# Substitutions in a nanobody against a GIY-YIG domain protein

The starting design was a 120-residue nanobody (VHH) with no dependable placement on its target, a GIY-YIG domain-containing protein from Alphaproteobacteria. Every structure and outcome below was computed, and none was confirmed by experiment.

Target: MADKPTSAGHVSPPRGLKPHHPTPNYVYLIATCDAGQTRSYVGWTTDLEKRLAAHNAGTGAKSTRGRQWRLIHSEVFKTRGEAMAREYALKKDRSARRALMHAAGLDGGSV

Starting nanobody: QVQLQESGGGLVQAGGSLRLSCAASGSISNFIATDWDRQAPGKQRELVATIFRRGGTYYADSVKGRFTISRDNAKNTVYLQMNSLKPEDTAVYYCNANLQVRGRITEHYWGQGTQVTVSS

A model of the two together, with the target as the first chain:
Amino acid sequence: MADKPTSAGHVSPPRGLKPHHPTPNYVYLIATCDAGQTRSYVGWTTDLEKRLAAHNAGTGAKSTRGRQWRLIHSEVFKTRGEAMAREYALKKDRSARRALMHAAGLDGGSV
Amino acid sequence: QVQLQESGGGLVQAGGSLRLSCAASGSISNFIATDWDRQAPGKQRELVATIFRRGGTYYADSVKGRFTISRDNAKNTVYLQMNSLKPEDTAVYYCNANLQVRGRITEHYWGQGTQVTVSS
Repeated sequence: MADKPTSAGHVSPPRGLKPHHPTPNYVYLIATCDAGQTRSYVGWTTDLEKRLAAHNAGTGAKSTRGRQWRLIHSEVFKTRGEAMAREYALKKDRSARRALMHAAGLDGGSV
Repeated sequence: QVQLQESGGGLVQAGGSLRLSCAASGSISNFIATDWDRQAPGKQRELVATIFRRGGTYYADSVKGRFTISRDNAKNTVYLQMNSLKPEDTAVYYCNANLQVRGRITEHYWGQGTQVTVSS
């Protein structure tokens, strides 16, 4: 009964925690795990493990349902605003995403 | 700078078992995720299994129930136990890890791979 997909689909904008350490804000790139055509998805979260579990459980996003995903790349930011701005930029920058996929050994070159 | 070294590959008959090891040159407690991938000749590299920092795991459907990923933080090593091996499991197996370095950028490291050959 290990780590089940618990509240993974409920990642909200970060809230202030007790002020020992600020909550990290991640922008992430995930790619499909199966041997078919590689797809990618960009998102942001305060908890990478929970968010990826949500995507793989079909509760992450409509576009990621029905597929298996793995973490390719992440960037960490101190503020939600920085993370959301970076998420938007990375979503629009196809060449940057392709470069990250290639660096992770997923060059789409199955084609 | 982290180095990953796979070992434990080899030739095994169908139905047999192997345990792969991925030894890291540094602490694996900093790894956000550690993956085993495989690539058979003429095929795309595919993810086989993942273990996350907090202990969650993932397995590709083709290996669920036969493969188990685990880690030993004291030995800085991640393992892939492969049971009930099939000829279709023949591939080069790669360890790779995603870890957070100070600042905003996570780095992704790959080992050089270890060959697993399953004969019928």

Numbering ran sequentially along each chain, without an antibody scheme. Each candidate carried substitutions in the incumbent, the best nanobody up to that point, and was compared with it.

## The CDR loops

The first candidate carried R104H in CDR3, where Arg104 had no assignable contacts. Predicted binding held about level. The nanobody remained unplaced, so the smaller, mostly neutral side chain could not be judged structurally, and the incumbent stayed.

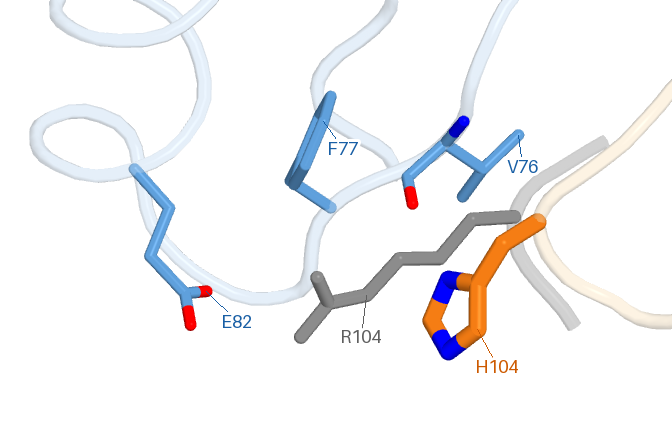
R104H with target Val76, Phe77 and Glu82; in close-ups the old side chain is gray, the new one orange and the target's residues blue. Each close-up shows one of several predicted models, with close polar atoms joined by dashes; the text follows the consensus of the predictions, so the two can differ.

G56A/N98R changed Gly56 in CDR2 and Asn98 in CDR3, neither with known partners. The pair appeared to impair predicted binding and was dropped. With the placement still uncertain, neither the added methyl group nor the added charge could be singled out.

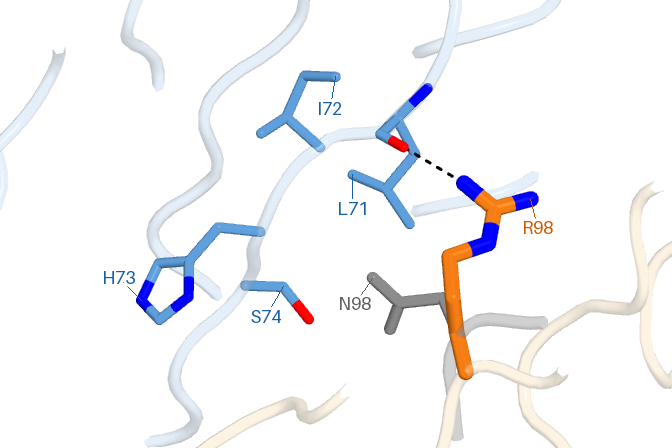
N98R with target Leu71, Ile72, His73 and Ser74.

H108Y enlarged the ring of CDR3 His108, whose contacts were likewise undefined. The modelled nanobody bound much as before. No reliable arrangement emerged to show what the tyrosine touched, and histidine stayed.

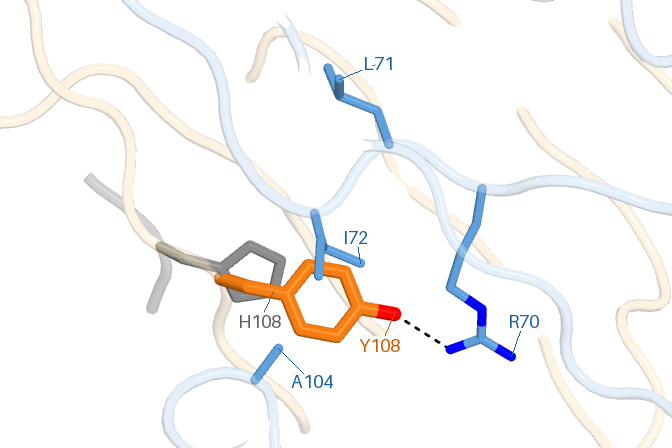
H108Y with target Arg70, Leu71, Ile72 and Ala104.

I32N put a polar amide in place of CDR1 Ile32, which had no established partner. It reduced predicted binding and was set aside. Losing hydrophobic surface may have mattered, but there was no trustworthy complex in which to check.

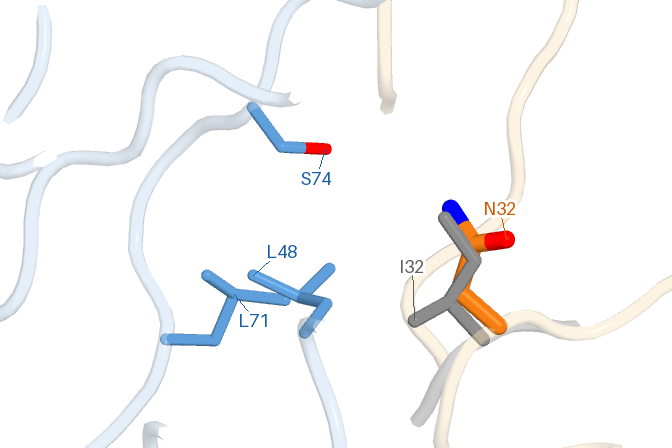
I32N with target Leu48, Leu71 and Ser74.

N98L exchanged CDR3 Asn98, still without defined contacts, for a hydrophobic residue of similar size. This strengthened predicted binding, and the candidate became the incumbent. The nanobody now had a credible placement, with Leu98 against Leu71 on a target strand. Leucine probably suited this spot because it could cover a nonpolar neighbor without burying an amide that needed hydrogen bonds.

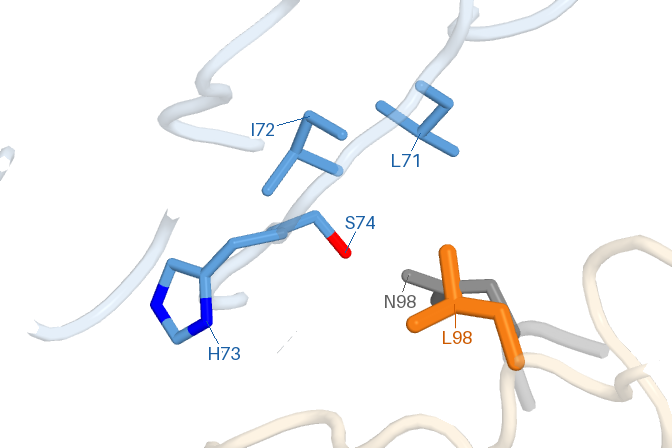
N98L with target Leu71, Ile72, His73 and Ser74.

## The target's strand and neighboring helix

N96L replaced CDR3 Asn96, which only grazed target Arg70. Computed binding was about unchanged, and the incumbent stood. Leucine reached Arg70 no better, suggesting little hydrophobic contact was available there. Elsewhere, binder Thr106 gained a hydrogen bond to target Ser74, while binder Arg54 lost its salt bridge to target Glu49.

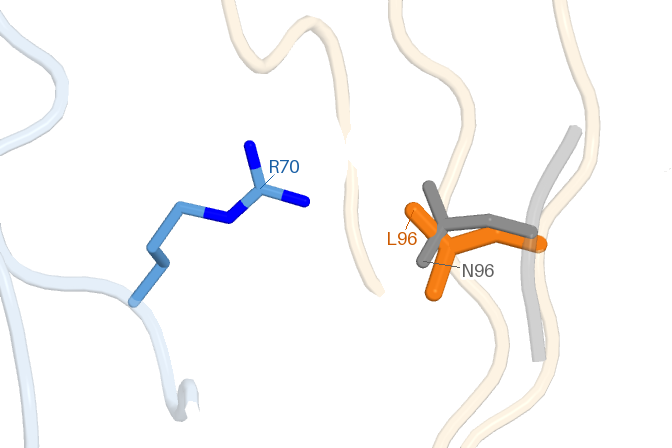
N96L with target Arg70.

I32Y/R53Y introduced tyrosines in CDR1 and CDR2. Ile32 had brushed target Leu48, Leu71 and Ser74, and Arg53 had lightly touched target Glu49. The pair appeared to weaken modelled binding and was not kept. The placement became uncertain again. A ring may have crowded position 32, or the positive charge near Glu49 may have been missed.

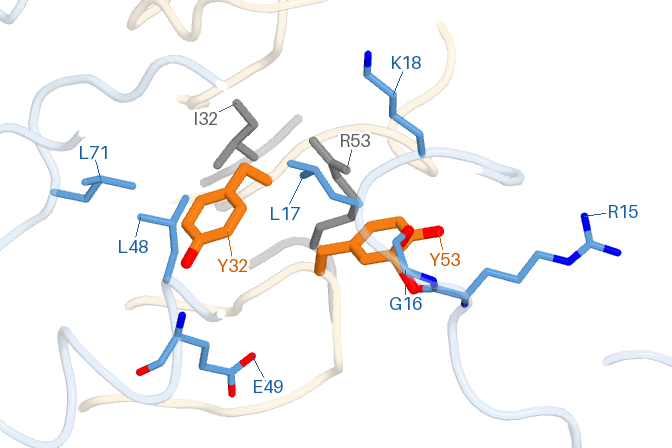
I32Y/R53Y with target residues including Leu48, Glu49 and Leu71.

Y58S/L98Y removed one aromatic ring and added another. CDR2 Tyr58 had rested against target Asn56 and Gln68, hydrogen bonding to the latter, while Leu98 lay against target Leu71. This candidate was expected to bind less avidly and was dropped. It could not be placed reliably. Serine was probably too short to replace Tyr58, and tyrosine possibly too bulky at 98, but the effects were not separated.

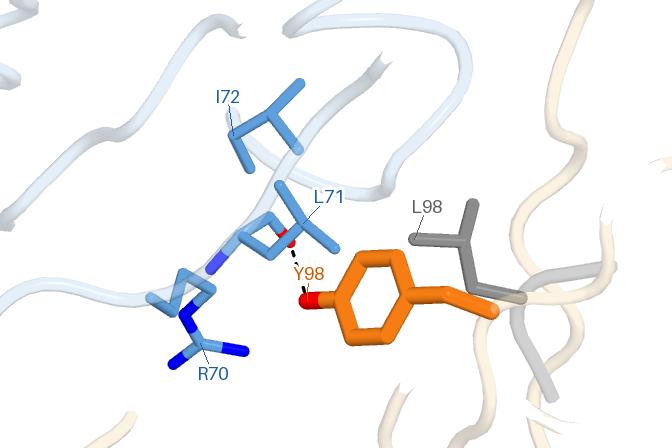
L98Y with target Arg70, Leu71 and Ile72.

R54W/G56L put two large hydrophobic residues into CDR2. Arg54 had formed salt bridges with target Asp47 and Glu49, plus a backbone hydrogen bond to Glu49, which Gly56 only skimmed. Predicted binding fell sharply, and the incumbent stayed. No dependable complex remained. Removing a positive charge from an acidic patch was a plausible cause, though leucine at a former glycine could also have disturbed the loop.

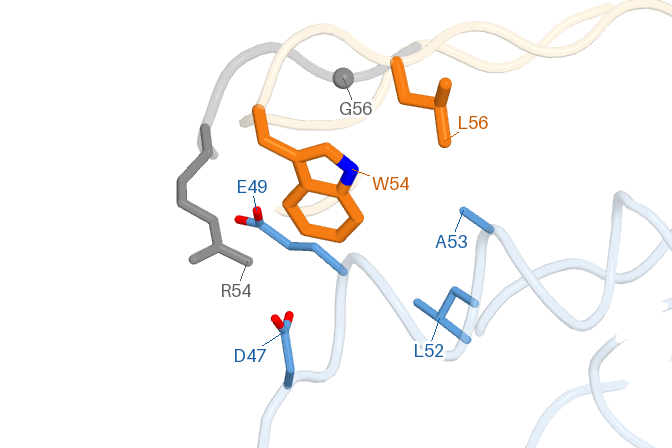
R54W/G56L with target Asp47, Glu49, Leu52 and Ala53.

N96E/H108M altered two CDR3 positions. Asn96 had marginal contact with target Arg70, whereas His108 lay against target Ile72 and Ala104 and hydrogen bonded to the Ile72 backbone. Computed binding worsened greatly, and both substitutions were discarded. The placement was lost, so any pairing of glutamate with Arg70 went unseen. Methionine could not reproduce the histidine side chain's hydrogen bonding, although glutamate may have shared the blame.

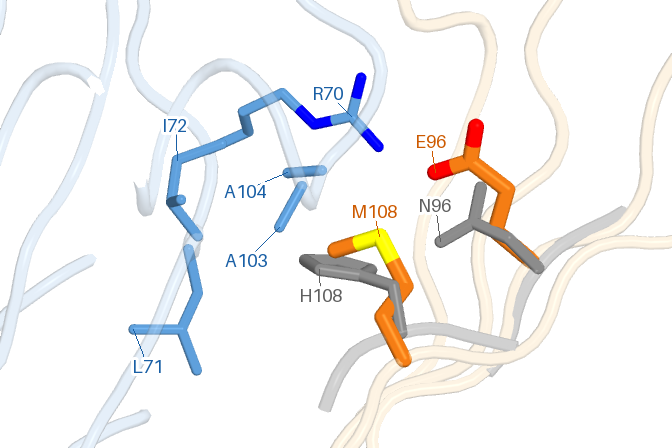
N96E/H108M laid onto the incumbent's pose, with target Arg70, Leu71, Ile72, Ala103 and Ala104.

F52M replaced CDR2 Phe52, whose ring sat against Glu49 and Leu52 on a target helix. It appeared to improve predicted binding greatly and was carried forward. Met52 kept both contacts and also reached target Leu71, probably because its flexible chain fitted between helix and strand better than a rigid ring.

The surrounding contacts changed too. Binder Gln44 met target Asp107 and hydrogen bonded to it, and binder Tyr58 gained contact with target Leu52 while losing its hydrogen bond to Gln68. Binder Arg54 gave up its salt bridge to target Glu49.

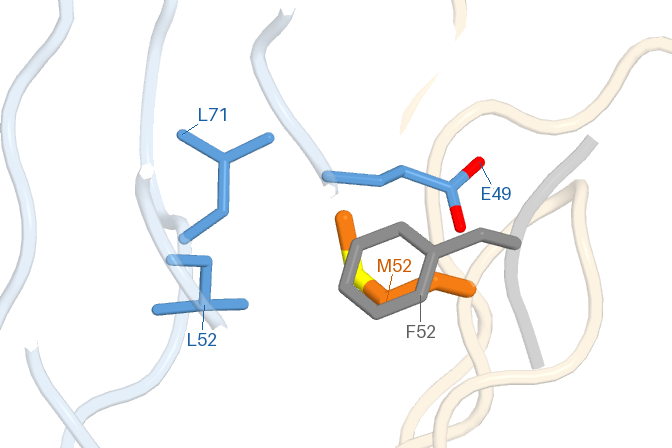
F52M with target Glu49, Leu52 and Leu71.

## The interface margins

I32L/R104S changed Ile32, in light contact with target Leu48, Leu71 and Ser74, together with Arg104. The arginine leaned on target Val76 and shared a backbone hydrogen bond with it, but sat near the like charge of target Lys78. The modelled nanobody bound about as well as before, so the incumbent remained.

Leu32 still brushed target Leu71 and Ser74. Ser104 kept the backbone bond, and relief from repulsion may have offset its lost packing. Binder Glu46 and Thr106 gained contacts with target Ala35 and His73, respectively, while binder Gln44 let go of target Asp107.

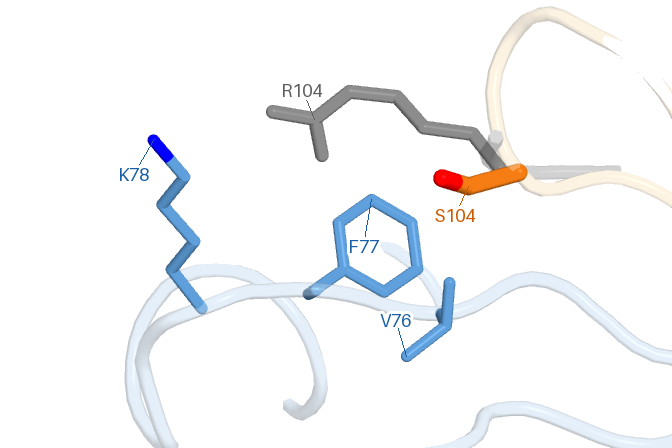
R104S with target Val76, Phe77 and Lys78.

G56S added a small polar side chain at CDR2 Gly56, on the fringe of target Glu49. It left predicted binding essentially as it was and was not adopted. Serine touched Glu49 just as faintly, suggesting room for a small residue but little to gain. Farther away, binder Arg104 picked up contact with target Phe77.

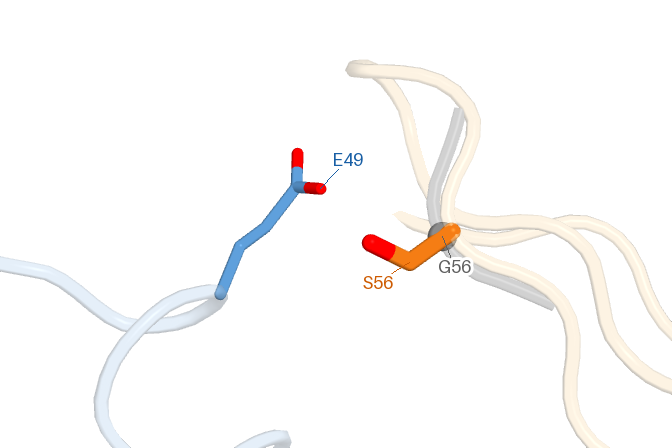
G56S with target Glu49.

R54T/T106K removed a charge from CDR2 and added one to CDR3. Arg54 had a salt bridge to target Asp47, along with packing and a backbone hydrogen bond at Glu49. Thr106 nestled against target Ser74, bonding to its backbone through both main chain and side chain. Predicted binding weakened severely, and the pair was rejected. The nanobody no longer had a reliable position. Either the lost salt bridge or the lost threonine hydroxyl could have accounted for this.

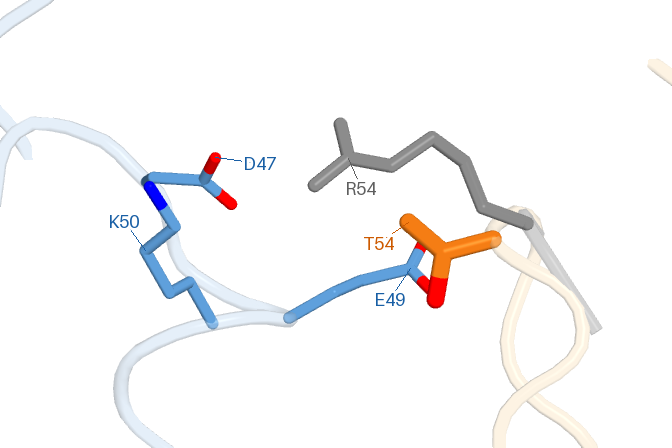
R54T laid onto the incumbent's pose, with target Asp47, Glu49 and Lys50.

## CDR3 along the target's strand

L98S shortened Leu98, which by then contacted both target Leu71 and Ile72. Computed binding dropped steeply, and leucine stayed. Ser98 scarcely reached Leu71, and the nanobody shifted, with binder Gln44 and Leu47 losing target Asp107 and Cys33, respectively. Binder Ile32 settled against target Leu71, and binder Arg53 and Arg54 formed salt bridges to target Glu49, but these gains did not compensate. Together with N98L, this pointed to position 98 as a hydrophobic anchor.

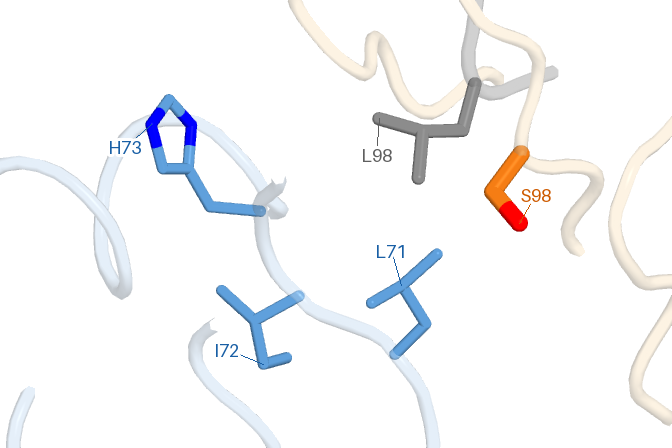
L98S with target Leu71, Ile72 and His73.

Q100Y/I105K replaced Gln100, which just reached target Val76, and Ile105, which lay against target Glu75. The pair appeared to improve predicted binding, and this candidate became the incumbent. Tyr100 spread over target Tyr26, Ser74 and Val76 and hydrogen bonded to Ser74. Lys105 kept the Glu75 contact without forming a salt bridge, and binder Gln44 lost its packing against target Asp107. The tyrosine's broader footprint offered a likely explanation, but neither substitution was tested alone.

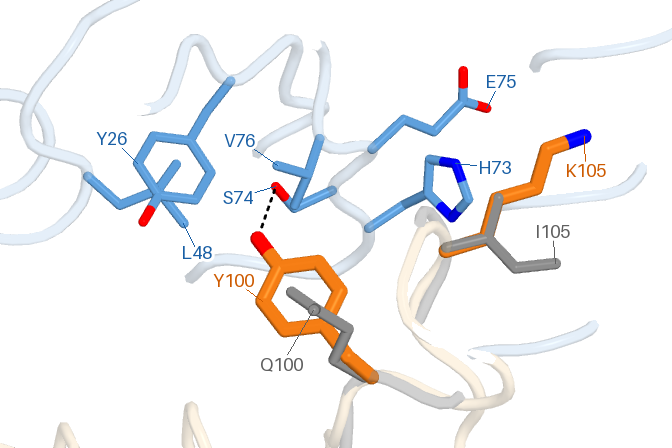
Q100Y/I105K with target residues including Tyr26, Ser74, Glu75 and Val76.

T106L removed the hydroxyl of Thr106, a residue hydrogen bonded to target His73 and to the backbone of Ser74. The candidate was expected to bind far less avidly and was not kept. Leu106 touched both residues but made none of those bonds, not even the one between main chains. Binder Met52, Leu98 and His108 also lost contact with target Leu71, Ile72 and Ala103, respectively. The small polar threonine probably held CDR3 close to the strand in a way leucine could not.

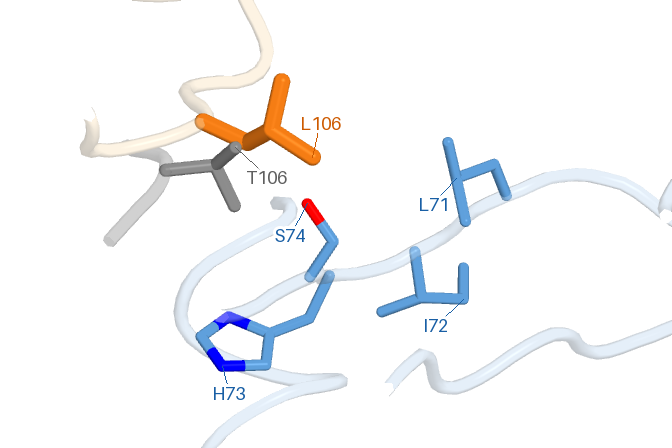
T106L with target Leu71, Ile72, His73 and Ser74.

## The whole interface

The best design carried F52M/N98L/Q100Y/I105K. Its predicted binding was far better than that of the start, and its interface was modelled with confidence.

Final nanobody: QVQLQESGGGLVQAGGSLRLSCAASGSISNFIATDWDRQAPGKQRELVATIMRRGGTYYADSVKGRFTISRDNAKNTVYLQMNSLKPEDTAVYYCNALLYVRGRKTEHYWGQGTQVTVSS

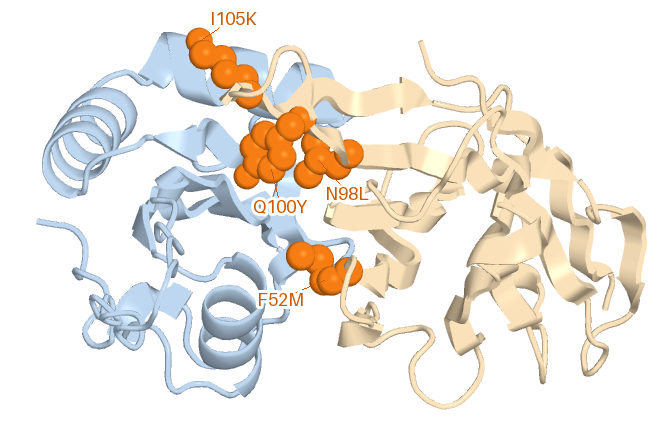
The final complex, with the target pale blue, the binder pale orange and side chains that differ from the start as orange spheres.

The predictions favored a binder that covered target Leu71 with aliphatic side chains and hydrogen bonded along the same strand. Single substitutions gave the clearest support to three binder positions: flexible methionine at 52, spanning target Leu52 and Leu71; leucine at 98, against target Leu71 and Ile72; and threonine at 106, bonded to target His73 and Ser74.

Evidence from paired substitutions was less direct. It favored binder Arg54 beside target Asp47 and Glu49, Tyr58 against the helix, His108 at the Ile72 backbone, and Tyr100 over target Tyr26 and Val76, accompanied by Lys105. Binder Asp35 and Asp37 also formed salt bridges with target Arg70, though neither was varied. Modest changes at binder positions 32, 56, 96 and 104 could be tolerated but brought no clear gain.

The predictions argued against a small polar residue at 98 or leucine at 106 and, more tentatively, against removing the charge at 54 or adding bulk at 56 and 98. They favored nonpolar side chains sized to fit around target Leu71, with the polar contacts along the strand left intact.